Interviewer: How does an antibody grip a surface where greasy side chains lie among polar and charged ones? That is the problem on this domain of hemolin, an insect immune protein.

Target: MQPPRFNMQPSSLNSIVREGTSKILQCSAVGIPQPMYRWLKNGVPLSEYSTDIFYKIHNTQRQDAGAYQCIAKNDVGAIFSEKNNNVT

Starting antibody Fv: VH: EVQLEESGPELVRPGTSVKISCKASGYTSTGAYTGWVKQRPGHGFEWIGDIIPKYDYATNNEKFRGKAILTADTSSSTAYMQLSSLTSEDSAVYFCARTRLGDRTFYYWGQGTSVTVSS VL: DIVLTQAAFSNPVTLGASASISCRSSKSLVYSSGSINLYWYLQKPGQSPQLLIYQASNLYSGAPDRFSGSGSGTDFTLRISRVEAEDVGVYYCAQTIDEELTFGGGTKLEIK

A model of the two together, with the target as the first chain:
Amino acid sequence: MQPPRFNMQPSSLNSIVREGTSKILQCSAVGIPQPMYRWLKNGVPLSEYSTDIFYKIHNTQRQDAGAYQCIAKNDVGAIFSEKNNNVT
Amino acid sequence: EVQLEESGPELVRPGTSVKISCKASGYTSTGAYTGWVKQRPGHGFEWIGDIIPKYDYATNNEKFRGKAILTADTSSSTAYMQLSSLTSEDSAVYFCARTRLGDRTFYYWGQGTSVTVSS
Amino acid sequence: DIVLTQAAFSNPVTLGASASISCRSSKSLVYSSGSINLYWYLQKPGQSPQLLIYQASNLYSGAPDRFSGSGSGTDFTLRISRVEAEDVGVYYCAQTIDEELTFGGGTKLEIK
């Protein structure tokens, strides 16, 4: 068994997103067993754990601004991505 | 065995447009990236942009905003790049490349498409 | 913007000798989680780029095992043990941090 380790995570730089457009976030990790993913905004969960590596922010609005992270978790451990700040 | 086949060479006049295709064969995920790069002698490789076909989600290098439009057709496993308002500086070899899902590693590369902009 | 710096030419090397190619980044390519966003490609004359090394040190399964990568932070090295005639070409480092893709200027391997 191996704890999760990121292959890919969201950029740590501030992302400027136009209001009304979409943003696709991704993270991916390797691990044994294969990790599940959950997304957070400002430390608060936005999703349940899933095998889906994508999170889509539809029709972005001012309230979508914040620090986004993913958690990659398996039976052995959990890791958090670096925060991704969206600014509308 | 993923293989990428780009469309053939283009000889075009200034001020026109051209559309290059990149067809994938073998197993690929529609959530993987298809990227496009430009190669000119003396300029190395310049990243043009990439697209996630599953979401029709394209990201362009700022330098190529307005120059290049990336699209994809998941039903035919083909990605496209349209270059507009062609000038002699657009004469180059253009490569498509493709990742695997959850990865920014470009494992698979097309053979290149030569574009020559000539009056 | 991240700049990757490579010398345009390697020192000429004899067949069977080892070679090193350096790449320096203007910004760290390491995330706090230990991910390293550096890649090595070879473009042989008249061919498309081919992947050699991903995430600084991982050998791609399609690349010969005489290639290895090392480095962290801003300084990275591609090493070729026992250089062969087929290794002639231009070697590029590339990075994917912050949703960008940037290539170094390329280093041409020369055999004397």
């Amino acid at each position: 068994m191996q704890p999760p380790r990121f292959n890919m995570q969201p950029s740590s730089l501030n992302s400027i997103v136009r209001e009304g457009t979409s943003k696709i976030l991704q993270c991916s990790a390797v691990g044994i067993p294969q990790p599940m993913y959950r997304w957070l905004k400002n430390g608060v969960p936005l999703s349940e754990y899933s095998t889906d590596i994508f999170y889509k922010i539809h029709n972005t609005q001012r309230q979508d601004a914040g620090a986004y992270q993913c958690i990659a978790k398996n039976d052995v451990g959990a890791i958090f991505s670096e925060k991704n700040n969206n600014v509308t | 065995e993923v293989q990428l086949e780009e469309s053939g060479p283009e000889l075009v006049r200034p001020g026109t447009s051209v559309k290059i295709s990149c067809k994938a064969s073998g197993y690929t995920s529609t959530g993987a990236y298809t990227g496009w790069v430009k190669q000119r002698p003396g300029h190395g490789f310049e990243w043009i942009g990439d697209i996630i076909p599953k979401y029709d989600y394209a990201t362009n290098n700022e330098k190529f905003r307005g120059k290049a439009i990336l699209t994809a057709d998941t039903s035919s496993s083909t990605a496209y790049m349209q270059l507009s308002s062609l000038t002699s500086e657009d004469s180059a070899v253009y490569f498509c490349a493709r990742t695997r899902l959850g990865d920014r590693t470009f494992y698979y590369w097309g053979q290149g498409t030569s574009v020559t902009v000539s009056s | 913007d991240i700049v990757l710096t490579q010398a345009a030419f390697s020192n000429p090397v004899t067949l069977g000798a080892s070679a090193s190619i350096s790449c320096r980044s203007s910004k760290s390519l390491v995330y706090s989680s230990g991910s390293i966003n550096l890649y090595w490609y070879l473009q042989k004359p008249g061919q498309s780029p081919q992947l050699l090394i991903y995430q600084a040190s991982n050998l791609y399964s399609g690349a010969p095992d005489r290639f290895s990568g090392s480095g962290s932070g801003t300084d990275f090295t591609l090493r070729i043990s026992r250089v062969e005639a087929e290794d002639v070409g231009v070697y590029y480092c590339a990075q994917t941090i912050d949703e960008e893709l940037t290539f170094g200027g390329g280093t041409k391997l020369e055999i004397k």

Designer: It must cover the hydrophobic groups while giving buried polar ones hydrogen-bond partners. All structures and binding effects here are computed, not measured. Numbering runs sequentially along each chain, and numbered residues without a chain label belong to the target.

Interviewer: The starting design is our reference. What does heavy-chain Y55M + light-chain S32T do?

Designer: The tyrosine rests on Ile24 and Phe54, and the serine hydrogen-bonds to Glu82. Computed binding is essentially unchanged, so the reference stays. Methionine adds Lys56 and threonine adds packing against Glu82, but both seem mostly to repeat the old jobs.

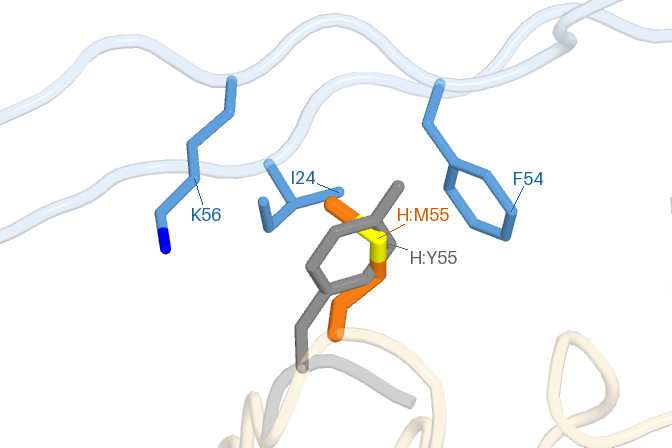
Heavy-chain Y55M beside Ile24, Phe54 and Lys56, with the old side chain gray, the new orange and target residues blue. Only one of the repeated predictions is pictured each time, with dashes for its possible hydrogen bonds; the text follows the consensus of the predictions, so the two can differ.

Interviewer: And heavy-chain G102R + D103P with light-chain E99R?

Designer: The glycine's backbone bonds to Ser28, the aspartate grazes Met8, and the glutamate brushes Ser11 and Lys23. The predicted loss is large. No reliable pose emerges, though arginine may crowd the glycine's spot.

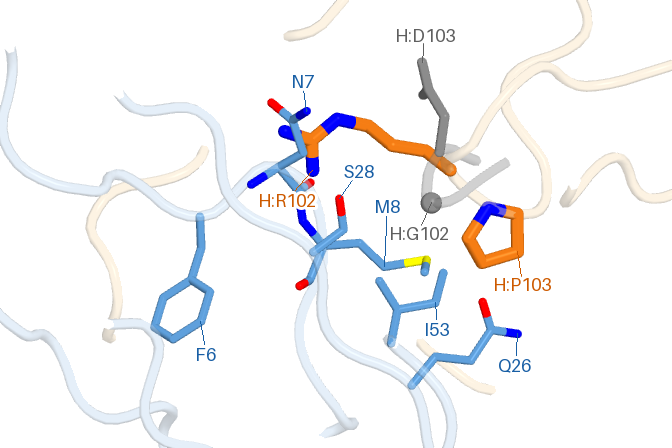
Heavy-chain G102R + D103P, overlaid on the reference pose near Met8 and Ser28.

Interviewer: What about heavy-chain Y57F with light-chain Y31F + Q55F + D98F?

Designer: In order, the originals meet Lys23 and Ile24; Gln9 and Glu82; Asn7, faintly; and Ser11 and Leu13. Computed binding goes down sharply, leaving the contacts uncertain. Stripping so many polar groups may be costly.

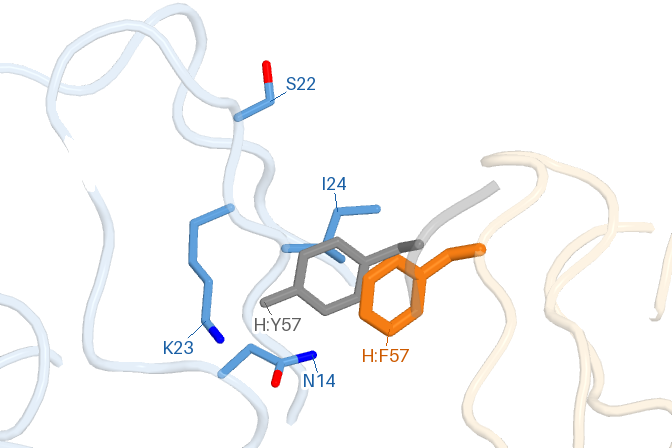
Heavy-chain Y57F near Lys23 and Ile24.

Interviewer: Heavy-chain R104S with light-chain Y31P + S35N?

Designer: The arginine lies against Met8, the tyrosine against Gln9 and Glu82, and the serine bonds to Phe6's backbone. This candidate badly underperforms in silico and has no dependable placement. Proline might distort the loop.

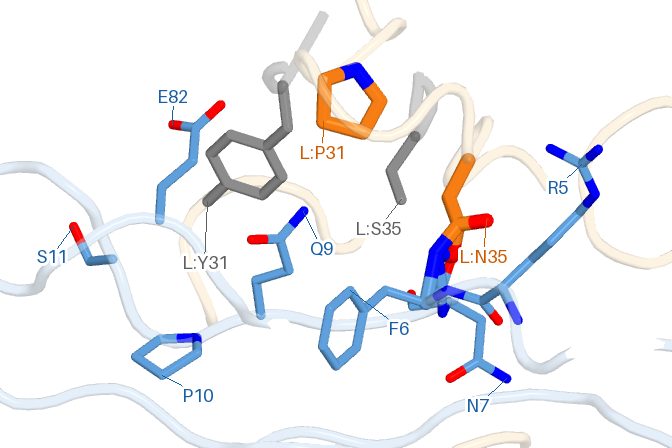
Light-chain Y31P + S35N near Phe6, Gln9 and Glu82.

Interviewer: How does heavy-chain G31Y + Y57V + G102Y with light-chain Y31H fare?

Designer: The heavy-chain originals respectively skim Phe54, cover Lys23 and Ile24, and bond to Ser28; the light-chain tyrosine meets Gln9 and Glu82. The set is expected to hurt greatly. With the pose unresolved, crowding at the former glycines is only a guess.

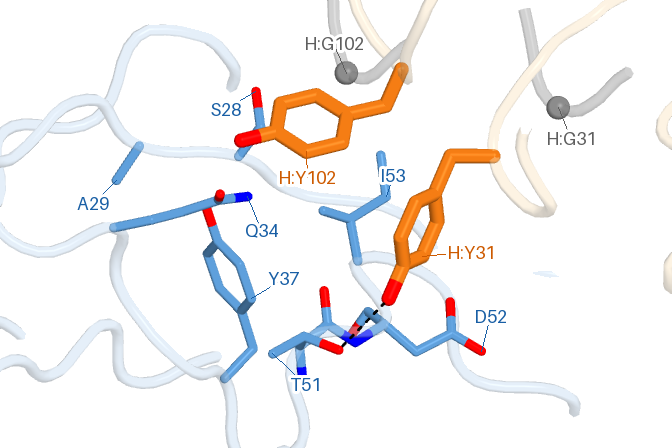
Heavy-chain G31Y + G102Y near Ser28 and Ile53.

Interviewer: Take heavy-chain G31A + L101I + G102R with light-chain S32R.

Designer: Those glycines meet Phe54 and Ser28, the leucine covers Ile53 and Phe54, and the serine bonds to Glu82. Computed binding goes down, without a trustworthy structure to explain why.

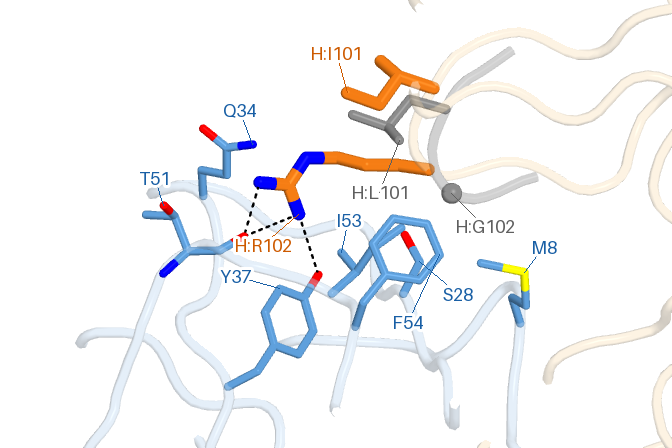
Heavy-chain L101I + G102R near Ser28, Ile53 and Phe54.

Interviewer: And heavy-chain Y33W with light-chain S35M + E99L?

Designer: The tyrosine touches Met8 and bonds to Gln26, the serine bonds to Phe6, and the glutamate skims Ser11 and Lys23. This is predicted to diminish binding severely. The new geometry is unclear, but losing hydrogen-bonding hydroxyls could matter.

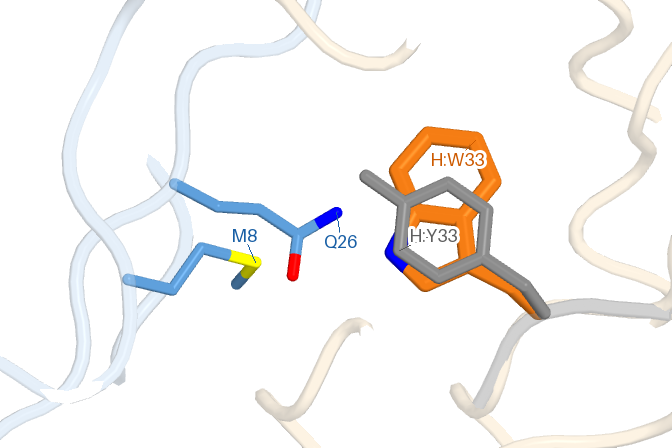
Heavy-chain Y33W, overlaid on the reference pose beside Met8 and Gln26.

Interviewer: What of light-chain S33G + S35E?

Designer: The first serine grazes Phe6 and Gln9; the second bonds to Phe6's backbone. This brings a predicted gain and becomes the reference. Glutamate lies against Phe6 and Gln9 and bonds to the latter, while glycine only brushes Gln9. Heavy-chain Gly102 gains a backbone bond to Asn7, and heavy-chain Ile52 leaves Phe54. Glutamate's longer reach may help, though neither mutation is isolated.

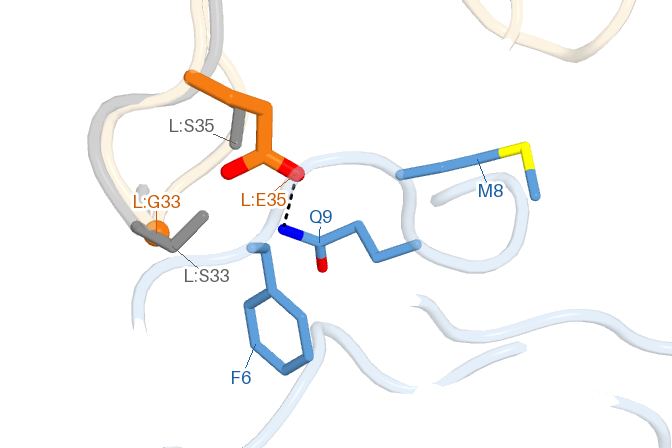
Light-chain S33G + S35E near Phe6 and Gln9.

Interviewer: From there, heavy-chain G31Y + Y57F + G102R with light-chain E35D?

Designer: The originals respectively contact Phe54, lightly; Ile24; Asn7 and Ser28; and Phe6 and Gln9. Computed binding drops steeply. No pose is convincing, but bulk replacing glycine is again a suspect.

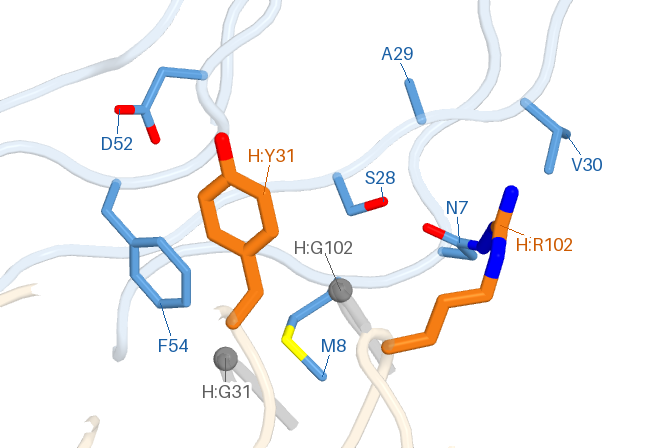
Heavy-chain G31Y + G102R near Asn7, Ser28 and Phe54.

Interviewer: Heavy-chain G102L with light-chain Y31Q + D98T?

Designer: The glycine bonds to Asn7 and Ser28, the tyrosine meets Gln9, and the aspartate bonds to Ser11 and Ser12 beside Leu13. The result is a large predicted loss with no settled arrangement. Leucine may obstruct the backbone's close approach.

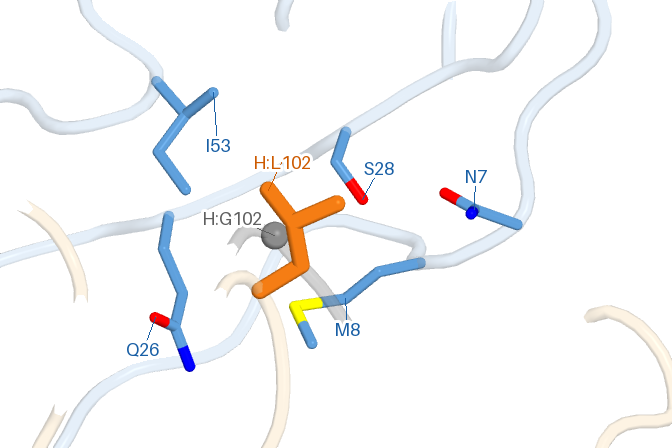
Heavy-chain G102L near Asn7 and Ser28.

Interviewer: How about heavy-chain D103E with light-chain D98G + L101S?

Designer: The heavy-chain aspartate grazes Asn7 and Met8, the light-chain one holds Ser11, Ser12 and Leu13, and the leucine has no lasting target contact. The candidate outperforms in silico and is the new reference. Glutamate grazes the same pair, glycine merely brushes Ser11, serine stays clear, and heavy-chain Gly102 loses its Asn7 bond. These contacts don't explain the gain.

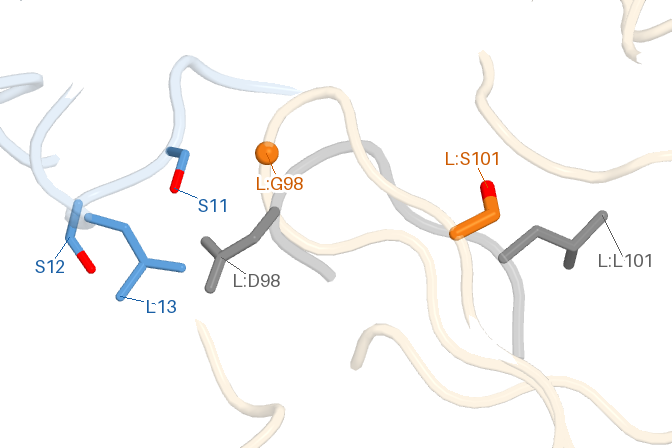
Light-chain D98G + L101S with Ser11, Ser12 and Leu13.

Interviewer: Consider heavy-chain G31K + I52L + L101F with light-chain Y31G.

Designer: The glycine skims Gln26 and Phe54, the isoleucine is back on Phe54, the leucine covers Ile53 and Phe54, and the tyrosine meets Gln9. These mutations are expected to hurt. The new lysine and leucine reach Phe54, the latter also Ile24, but phenylalanine keeps only Ile53 and glycine scarcely reaches Gln9. The lost packing may outweigh the additions.

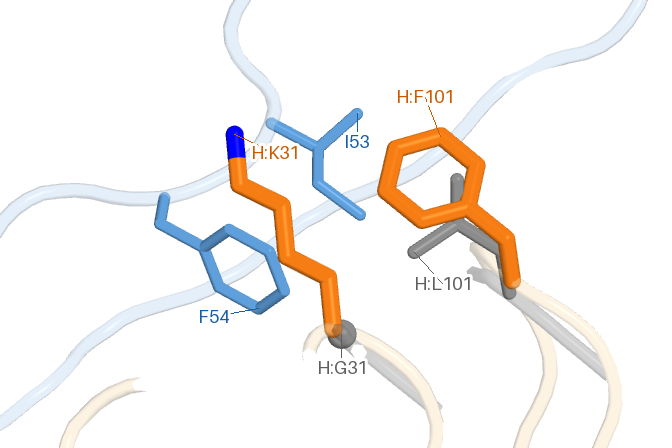
Heavy-chain G31K + L101F near Ile53 and Phe54.

Interviewer: And heavy-chain Y57I + light-chain Y31V?

Designer: The first tyrosine covers Lys23 and Ile24, the second Gln9. Computed binding goes down. Isoleucine trades Lys23 for Ser22 and valine only grazes Gln9 and Glu82, suggesting that short branched groups cannot replace these rings.

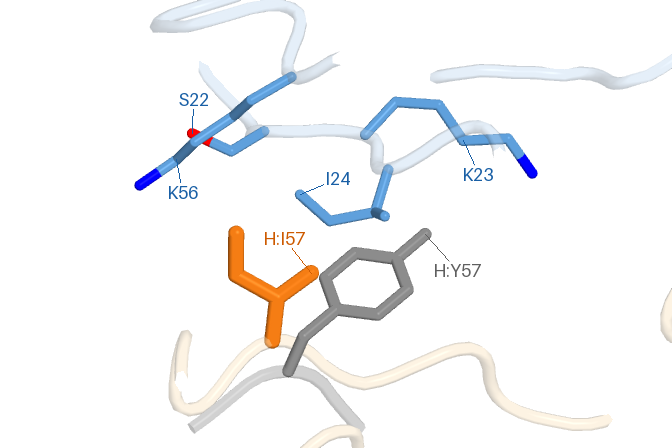
Heavy-chain Y57I near Ser22, Lys23 and Ile24.

Interviewer: What happens with light-chain E35S + G98E?

Designer: The glutamate engages Phe6 and Gln9, while the glycine brushes Ser11. This underperforms in silico. Serine bonds only to Phe6's backbone; the new glutamate bonds to Ser11 and Ser12 and touches Leu13. Those bonds apparently fail to compensate, perhaps because shedding water from a carboxylate is costly there.

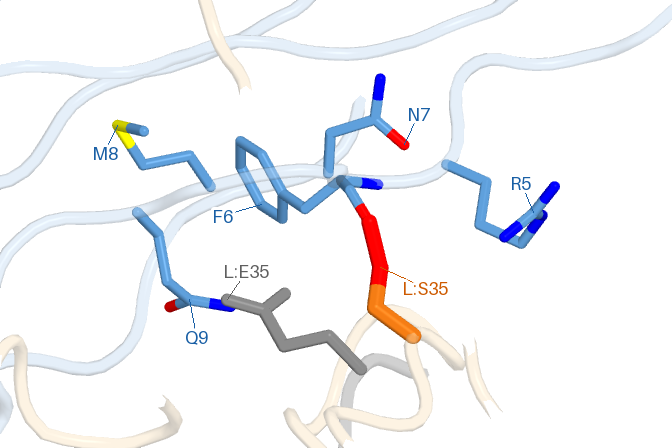
Light-chain E35S near Phe6 and Gln9.

Interviewer: And light-chain G33S + N37S + T96S + I97F?

Designer: The glycine skims Arg5 and Phe6, the isoleucine rests on Leu13, and the others lack stable target contacts. The set is predicted to boost binding and becomes the reference. Phenylalanine spans Ser11 and Leu13, and the restored serine meets Phe6 and bonds to Gln9. Light-chain Glu35 trades Gln9 packing for Arg5 and a bond to Phe6's backbone. Broader coverage may be responsible, though no mutation can take sole credit.

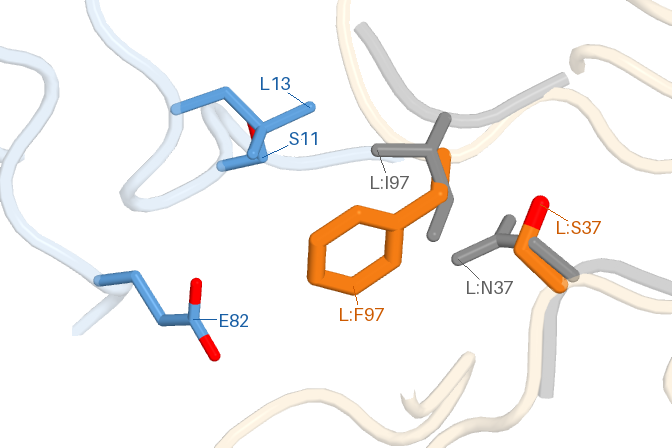
Light-chain N37S + I97F with Ser11, Leu13 and Glu82.

Interviewer: What about heavy-chain I52Y + Y57E?

Designer: The isoleucine sits on Phe54, the tyrosine on Lys23 and Ile24. Computed binding falls sharply. The new tyrosine covers Ile24 and Phe54 and bonds to Gln26, and glutamate forms a salt bridge with Lys56. However, heavy-chain Tyr33 loses Met8 and its Gln26 bond, and heavy-chain Leu101 leaves Phe54. The new contacts seem to displace more valuable ones.

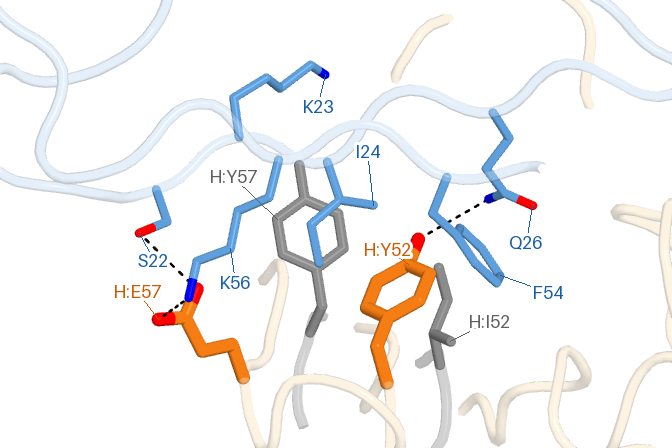
Heavy-chain I52Y + Y57E near Gln26, Phe54 and Lys56.

Interviewer: Which design is best overall?

Designer: The one carrying heavy-chain D103E and light-chain S35E + N37S + T96S + I97F + D98G + L101S. Its predicted gain over the start is large, and its modelled interface is moderately confident.

Final sequence: VH: EVQLEESGPELVRPGTSVKISCKASGYTSTGAYTGWVKQRPGHGFEWIGDIIPKYDYATNNEKFRGKAILTADTSSSTAYMQLSSLTSEDSAVYFCARTRLGERTFYYWGQGTSVTVSS VL: DIVLTQAAFSNPVTLGASASISCRSSKSLVYSSGEISLYWYLQKPGQSPQLLIYQASNLYSGAPDRFSGSGSGTDFTLRISRVEAEDVGVYYCAQSFGEESTFGGGTKLEIK

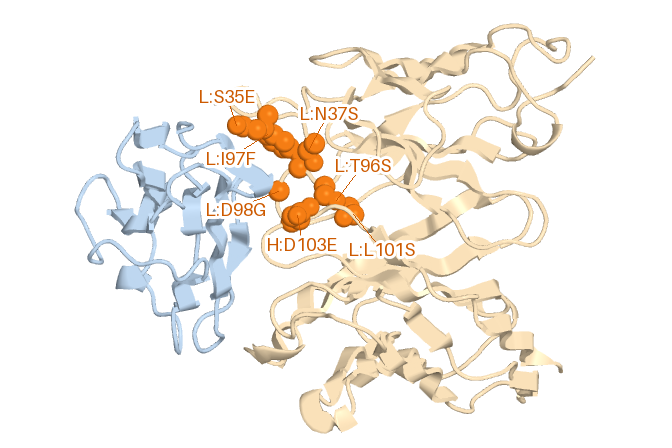
The final complex, with the target pale blue, the antibody pale orange and side chains differing from the start as orange spheres.

Interviewer: So what does this target want?

Designer: On the heavy chain, the predictions favor Tyr33 pairing its ring and hydroxyl with target Met8 and Gln26. Heavy-chain Ile52, Tyr55, Tyr57 and Leu101 supply hydrophobic cover for the target's Ile24, Ile53 and Phe54 patch, while heavy-chain Gly102 offers its backbone to target Ser28.

They also favor light-chain Tyr31 against target Gln9, a small hydroxyl residue at light-chain position 32 by Glu82, and a long polar light-chain Glu35 by target Phe6 and Gln9. Near Leu13, the favored combination has aromatic light-chain Phe97 followed by glycine.

They discourage enlarging heavy-chain Gly102, replacing heavy-chain Tyr57 or light-chain Tyr31, and trading established packing for salt bridges. Those mutations always come with others, so their individual costs remain inferences.